# Shaping a minibinder against NusA

The starting design was a 69-residue minibinder modelled against the probable transcription termination protein NusA from DPANN archaea, or possibly one domain of it.

Target sequence: MTGIKLSLDDIAFINLFEKTTKASVKDCIVDEQKNKITFVVNEGHIGMAIGRGGANIKKLEHRMNKKLEVIEFSKDPLKFLTNLLRPIKVKNAYVSERSDGKKTVYASVMRDRMGMVKTKVKNARNLLEKYYKFDDIIIQ

Starting binder: MEYKIIDRDNIEDFVKELANRINENELFQFLRYVYRYIDEQEEDDDNYRFFLYESEDGKPYLEIRDRDQ

The predicted pose of the binder on its target:
């Protein structure tokens, strides 16, 4: 499993986020090229993290001078994949295990237009793989 | 650079090591995160370890791994 890796700067971002929102943060992923931070918050904390009308996120984006994305963690990898793919709706998802022990996640999604879906799927796959070990992830 | 394994049994030694490398505010923020992480785990969950290592700029860097990694 890929571990959570946090610099002192990452921890400072987390502490400011938690102080502002009261939500607990599992992980903080900084993308310097896109000037963006992704906060993975504990399950059940997404409402606190965002705040009414997005007030907490707007405040934090201004204070950190960065774009912020918030994703709800789940101990269920299929639910986490669903959270990662929002607003794309997942019709069906399951894990298939081969006789050699290899595990594949299959997810069927409701598609409307295609370009943005490819990027979202790639990012979702990368984040799912950070916390969960699968041999393949197929999102159709 | 890689260094120390941190868990409930050796957190005190870890704090001493950090106190020699970073300022008090940084130490406080670091420890606040670590203790919150521990408190959020199930009471008997010991399937994780903290690693402290030093990045190229001399600042400590926290990693959380499964116990067998």

The binder sat on NusA through its second helix and second strand. On the strand, Leu62 and Ile64 formed backbone hydrogen bonds with target Leu6 and Ile4. On the helix, Phe30 and Tyr33 covered target Leu6, Leu8, Ile11 and Ile14, Arg32 and Arg36 made salt bridges with target Glu18, and Glu40 hydrogen-bonded to target Ser24 and Asn42.

All structures and changes in binding were computed, and none was checked by experiment. Each design was compared with the parent sequence, meaning the best binder up to that point. Residues belong to the binder unless marked as the target's.

## Design 1

The mutations Glu42→Gln, Ile64→Ala and Asp66→Lys were made together. Glu42 had no stable contact, Ile64 packed against target Ile4, and Asp66 against target Met1. Predicted binding was weaker than for the parent sequence. Ala64 kept the backbone hydrogen bond but lost the packing, while Lys66 left target Met1 and only grazed target Tyr131. Lost packing may have been responsible, although no mutation was isolated.

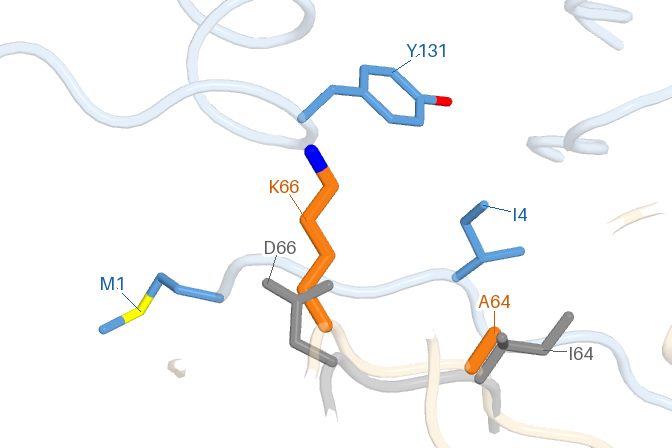
Ile64→Ala and Asp66→Lys with target Met1, Ile4 and Tyr131, showing old side chains in gray, new ones in orange and target residues in blue. Throughout, dashed lines are the polar contacts of just the one model drawn; the text counts only contacts that most of the models share.

## Design 2

Arg36→Lys changed a helix residue that lay against target Glu18 and formed a salt bridge with it. In the model, this design engaged the target better than the parent sequence. Lysine kept both interactions and added a hydrogen bond to the backbone of target Val25, perhaps because its compact charged tip fitted more easily. The mutation was carried forward.

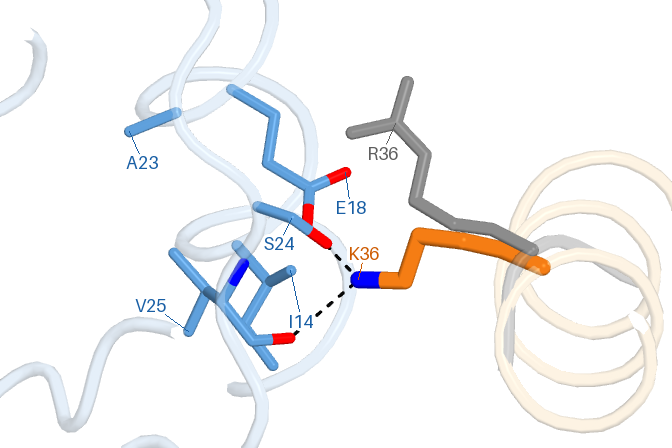
Arg36→Lys with target Glu18, Ser24 and Val25.

## Design 3

Glu26→Gln removed the charge from a helix residue resting on target Leu8. The binder was predicted to roughly match the parent sequence, which was retained. Gln26 only brushed that leucine, while Gln29 regained a backbone hydrogen bond to target Asn15. The charge appeared to matter little.

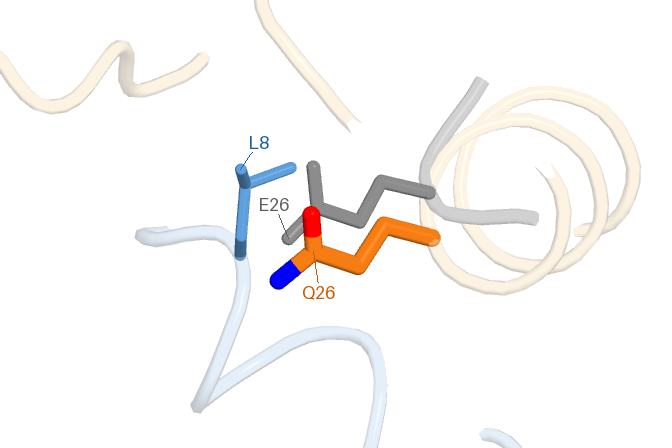
Glu26→Gln with target Leu8.

## Design 4

Leu27→Arg altered a helix position with no lasting target contact. On this prediction, binding would be essentially unchanged, and the mutation was not kept. Arginine found no partner either, which probably explained the tolerance.

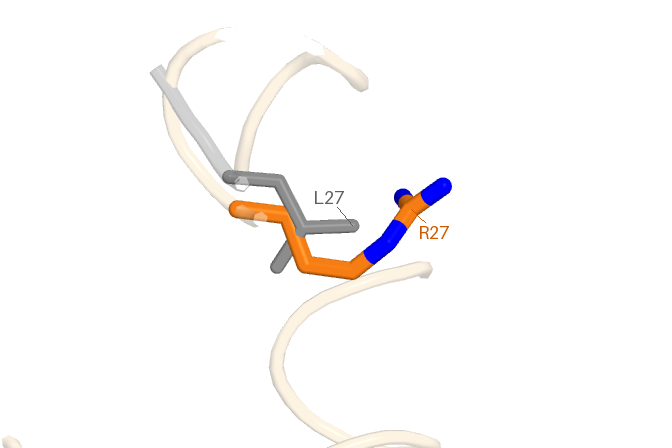
Leu27→Arg, with no target residue near enough to draw.

## Design 5

Glu26→Gln was combined with Tyr37→Gln and Asp44→Asn. Glu26 rested on target Leu8, Tyr37 hydrogen-bonded to the backbone of target Met1, and Asp44 had no stable contact. Computed binding strength was higher than for the parent sequence, and all three mutations were kept.

Gln26 still packed on target Leu8, while Gln37 and Asn44 merely grazed target Val25 and Lys75, respectively. Asp46 gained a salt bridge with target Lys75. Tyr33 moved its hydrogen bond from the backbone of target Lys26 to that of target Val25, which Lys36 released. This rearrangement may have supplied the gain, but no single mutation could be credited.

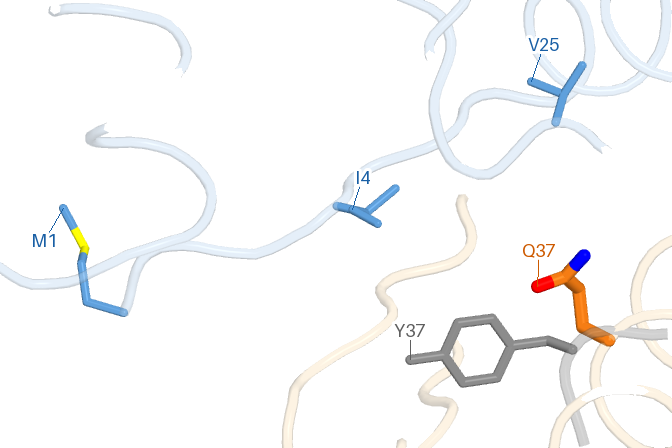
Tyr37→Gln with target Met1, Ile4 and Val25.

## Design 6

Tyr33→Pro replaced a ring that packed against target Leu6, Ile11 and Ile14 and hydrogen-bonded to the backbone of target Val25. Modelled engagement was far worse than for the parent sequence, and the binder could not be placed reliably. Proline offers neither the ring's reach nor its hydroxyl, and it probably disrupted the helix too.

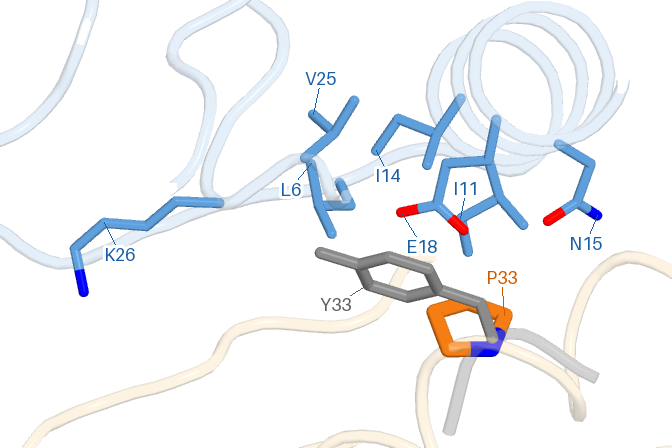
Tyr33→Pro with target Leu6, Ile11, Ile14 and Val25.

## Design 7

This design combined Lys36→Ser, Asp46→Glu and Ile64→Tyr. Lys36 and Asp46 formed salt bridges with target Glu18 and Lys75, respectively, and Ile64 packed on target Ile4. It was predicted to underperform the parent sequence.

Ser36 scarcely reached target Glu18, whereas Glu46 kept its bridge. Tyr64 kept its contacts and added a hydrogen bond to the backbone of target Lys26, but Leu62 stopped packing on target Leu6. Either the short serine or the bulky tyrosine could have been at fault.

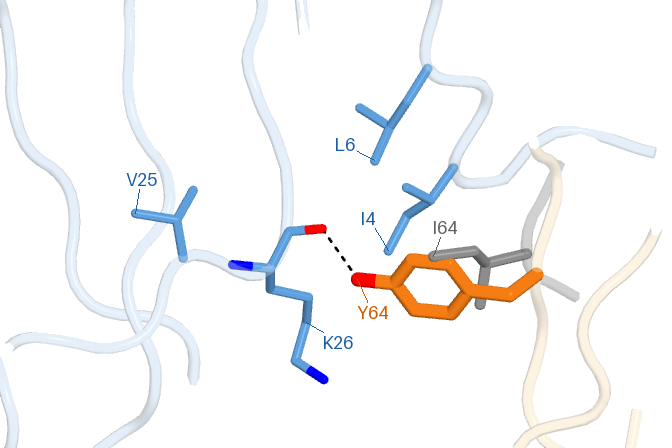
Ile64→Tyr with target Ile4, Leu6, Val25 and Lys26.

## Design 8

Phe30→Ala trimmed a helix side chain that lay on target Ile11. On this prediction, the mutation would weaken binding. Alanine hardly reached that isoleucine, Leu62 lost its packing on target Leu6, and Tyr48 lost a hydrogen bond to target Lys26. Removing the ring probably left the hydrophobic interface underfilled.

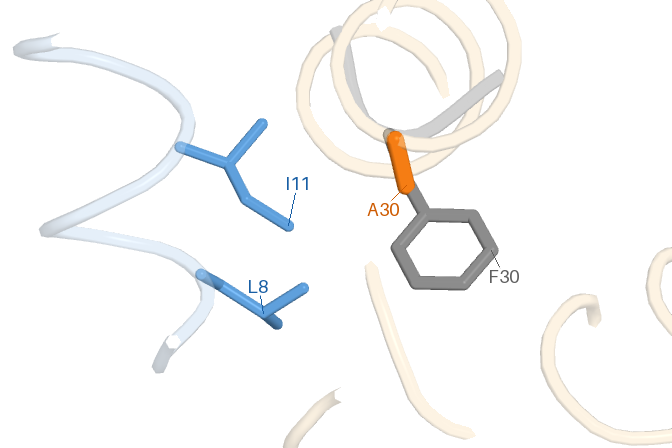
Phe30→Ala with target Leu8 and Ile11.

## Design 9

Glu40→Pro replaced the helix residue that hydrogen-bonded to target Ser24 and Asn42. Predicted binding strength fell far below that of the parent sequence. Pro40 made no stable contact, and Asp46 lost its bridge to target Lys75. The missing hydrogen bonds and a distorted helix could both have contributed.

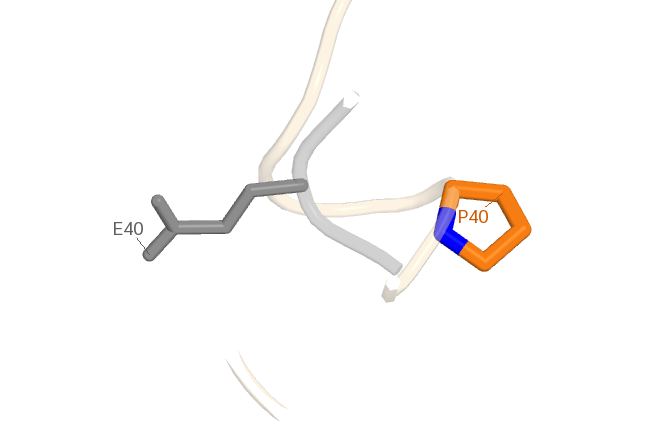
Glu40→Pro, with the old binder laid onto the new pose and no target residue near enough to draw.

## Design 10

Ile64→Arg changed the strand residue that paired with and packed against target Ile4. The target was engaged less well in the model than by the parent sequence. Arginine kept both contacts but brought positive charge close to target Lys26. Tyr48 lost its bond to that lysine, and Leu62 its packing on target Leu6. Repulsion probably contributed, as may bulk, since the same packing was lost in the Tyr64 design.

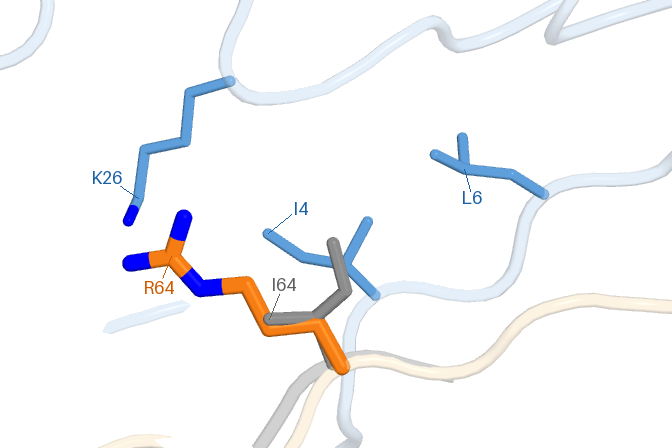
Ile64→Arg with target Ile4, Leu6 and Lys26.

## Design 11

Tyr33→Trp enlarged the ring that covered target Leu6, Ile11 and Ile14 and bonded to the backbone of target Val25. The binder was predicted to fall far short of the parent sequence. Tryptophan touched the same hydrophobic residues but lost the hydrogen bond, and Leu62 no longer packed on target Leu6 or Ile11. The site seemed to need both tyrosine's size and its hydroxyl.

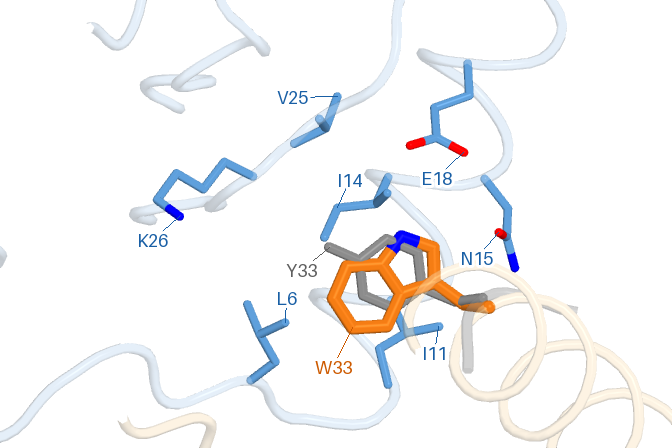
Tyr33→Trp with target Leu6, Ile11, Ile14 and Val25.

## Design 12

Gln29→Leu, Tyr33→Trp and Glu40→Asp were made together. Gln29 touched target Ala12 and hydrogen-bonded to target Asn15, Tyr33 filled its hydrophobic site, and Glu40 bonded to target Ser24 and Asn42. Binding was expected to be much weaker than for the parent sequence.

Leu29 traded a side-chain hydrogen bond for packing on target Asn15, Trp33 again lacked the bond to target Val25, and the shorter Asp40 lost both partners. Tryptophan alone had caused a large predicted loss, so the other mutations could not be judged.

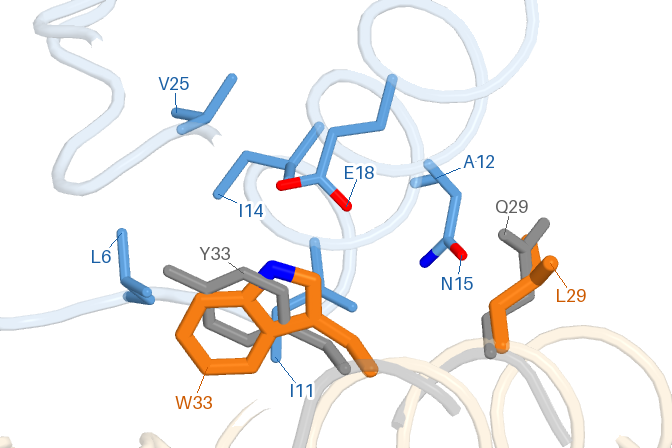
Tyr33→Trp and Gln29→Leu with target Ile11, Ala12, Ile14 and Asn15.

## Design 13

Lys36→His replaced the residue that lay against target Glu18 and paired with its charge. Computed binding strength was about level with the parent sequence, so lysine stayed. Histidine gave up those contacts but hydrogen-bonded to target Ser24, suggesting that another polar contact could stand in for the salt bridge.

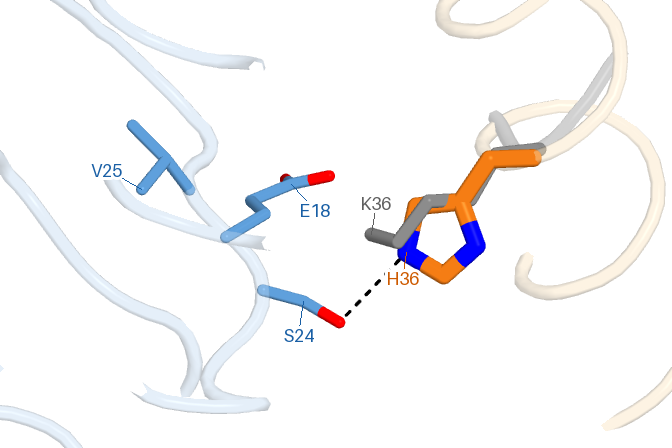
Lys36→His with target Glu18, Ser24 and Val25.

## Design 14

Tyr61→Met changed a strand residue that was then resting on target Lys5. The modelled binder engaged the target better than the parent sequence. Methionine packed against target Leu6 and Ser7 instead, and its flexible, unbranched chain may have lain more snugly along the paired strands. The mutation was carried forward.

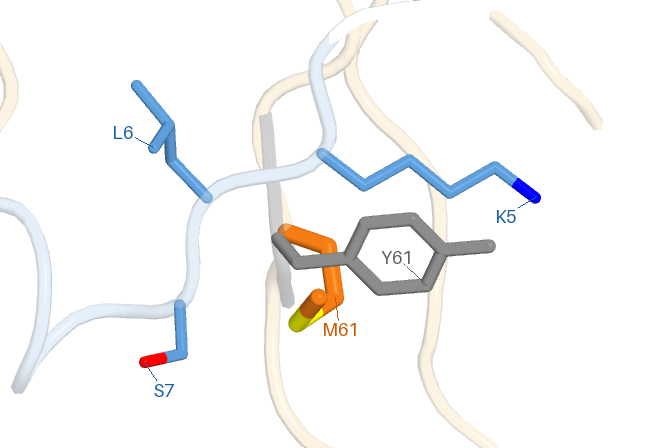
Tyr61→Met with target Lys5, Leu6 and Ser7.

## Design 15

This design combined Gln29→Leu, Phe30→Met and Pro60→Ala. Gln29 contacted target Ala12 and Asn15, Phe30 covered target Leu8 and Ile11, and Pro60 just brushed target Leu8. It was predicted to bind far less well than the parent sequence.

All three replacements packed against the target, but position 29 lost both hydrogen bonds to target Asn15, and Arg32 lost its bridge to target Glu18. These polar losses may have contributed, though the combination hid each mutation's share.

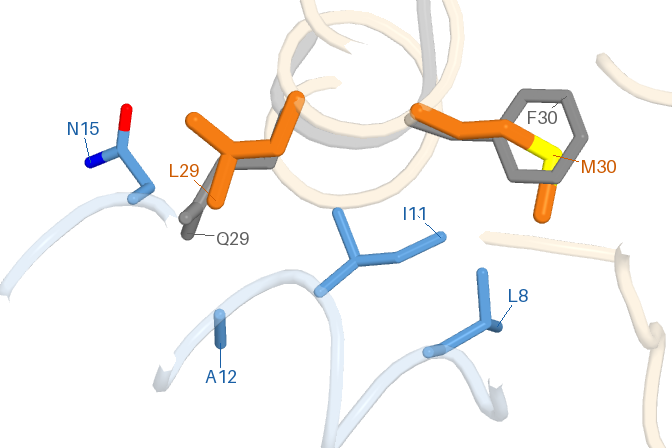
Gln29→Leu and Phe30→Met with target Leu8, Ile11, Ala12 and Asn15.

## Design 16

Pro60→Ala was made alone, at the strand position grazing target Leu8. On this prediction, binding would be weaker. Alanine lightly touched target Ser7 and Leu8, and Lys36 lost a hydrogen bond to target Ser24. The local contacts explained little, but proline's rigidity may have helped position the strand.

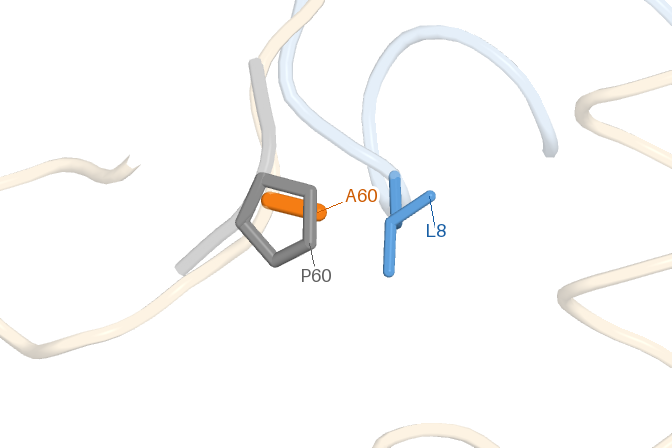
Pro60→Ala with target Leu8.

## Design 17

Phe30→Met alone replaced the ring covering target Leu8 and Ile11. Predicted binding strength was lower than for the parent sequence. Methionine packed only on target Ile11, and Gln29 lost a hydrogen bond to target Asn15. Like alanine, it seemed a poor substitute for a broad, rigid ring.

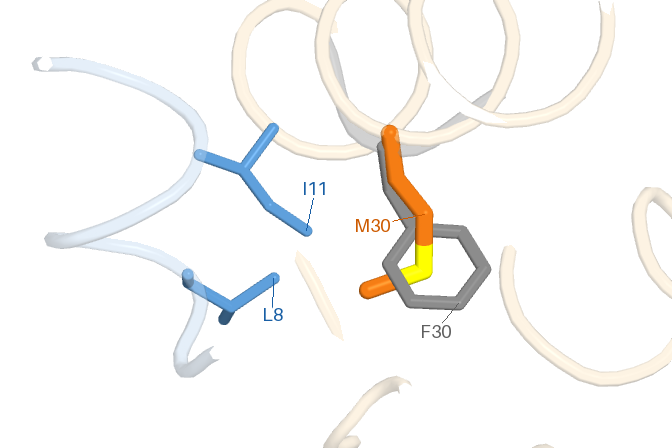
Phe30→Met with target Leu8 and Ile11.

## Design 18

Gln29→Leu was combined with Asp45→Gly and Arg49→Glu. Gln29 touched target Ala12 and bonded to target Asn15, while the other two had no stable contacts. Modelled engagement was about as good as for the parent sequence, which was retained. Leu29 packed on both target residues without hydrogen bonds, and Gly45 and Glu49 found no partners. The added packing may have offset the lost bonds.

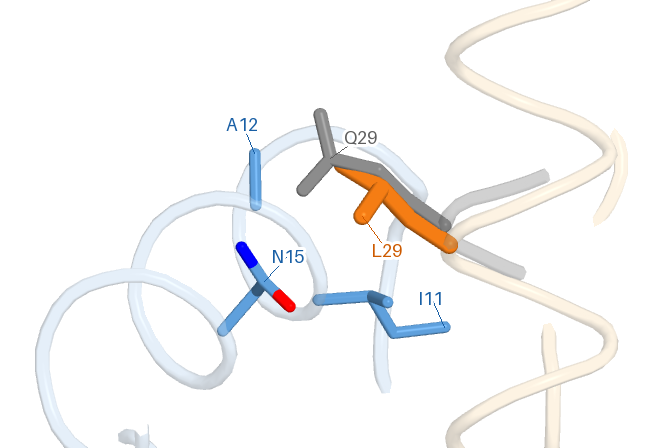
Gln29→Leu with target Ile11, Ala12 and Asn15.

## What the target wants

The best binder was Design 14, which carried Glu26→Gln, Arg36→Lys, Tyr37→Gln, Asp44→Asn and Tyr61→Met. It was predicted to bind far better than the starting design, with a confidently modelled interface.

Final binder: MEYKIIDRDNIEDFVKELANRINENQLFQFLRYVYKQIDEQEENDDNYRFFLYESEDGKPMLEIRDRDQ

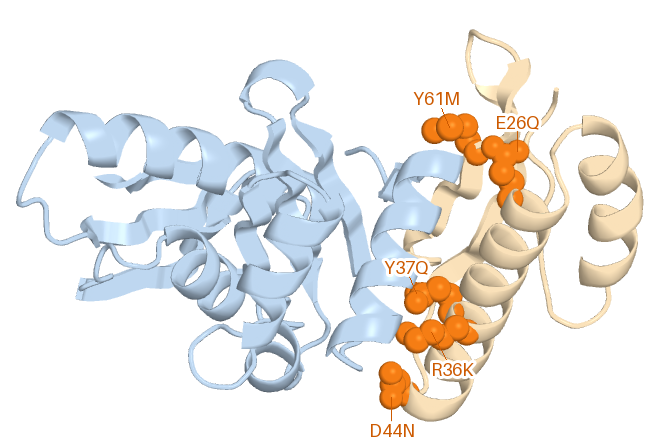
The final complex, with the target in pale blue, the binder in pale orange and side chains that differ from the start as orange spheres.

The predictions favored a closely fitted hydrophobic center over target Leu6, Leu8, Ile11 and Ile14. This called for phenylalanine at binder position 30 and tyrosine at 33, with its hydroxyl reaching the target backbone. Beside them, Leu62 and Ile64 paired with the target's strand, and the models preferred proline at 60 and methionine at 61.

Around that center, the predictions favored polar side chains long enough to reach their partners: Arg32 and Lys36 at target Glu18, Glu40 at target Ser24 and Asn42, and an acid at 46 facing target Lys75. Histidine also served at 36, and positions 26, 27 and 29 appeared more forgiving. The changes to avoid, on these predictions, were proline within the binding helix, tryptophan at 33, smaller side chains at 30, and positive charge at 64 beside target Lys26.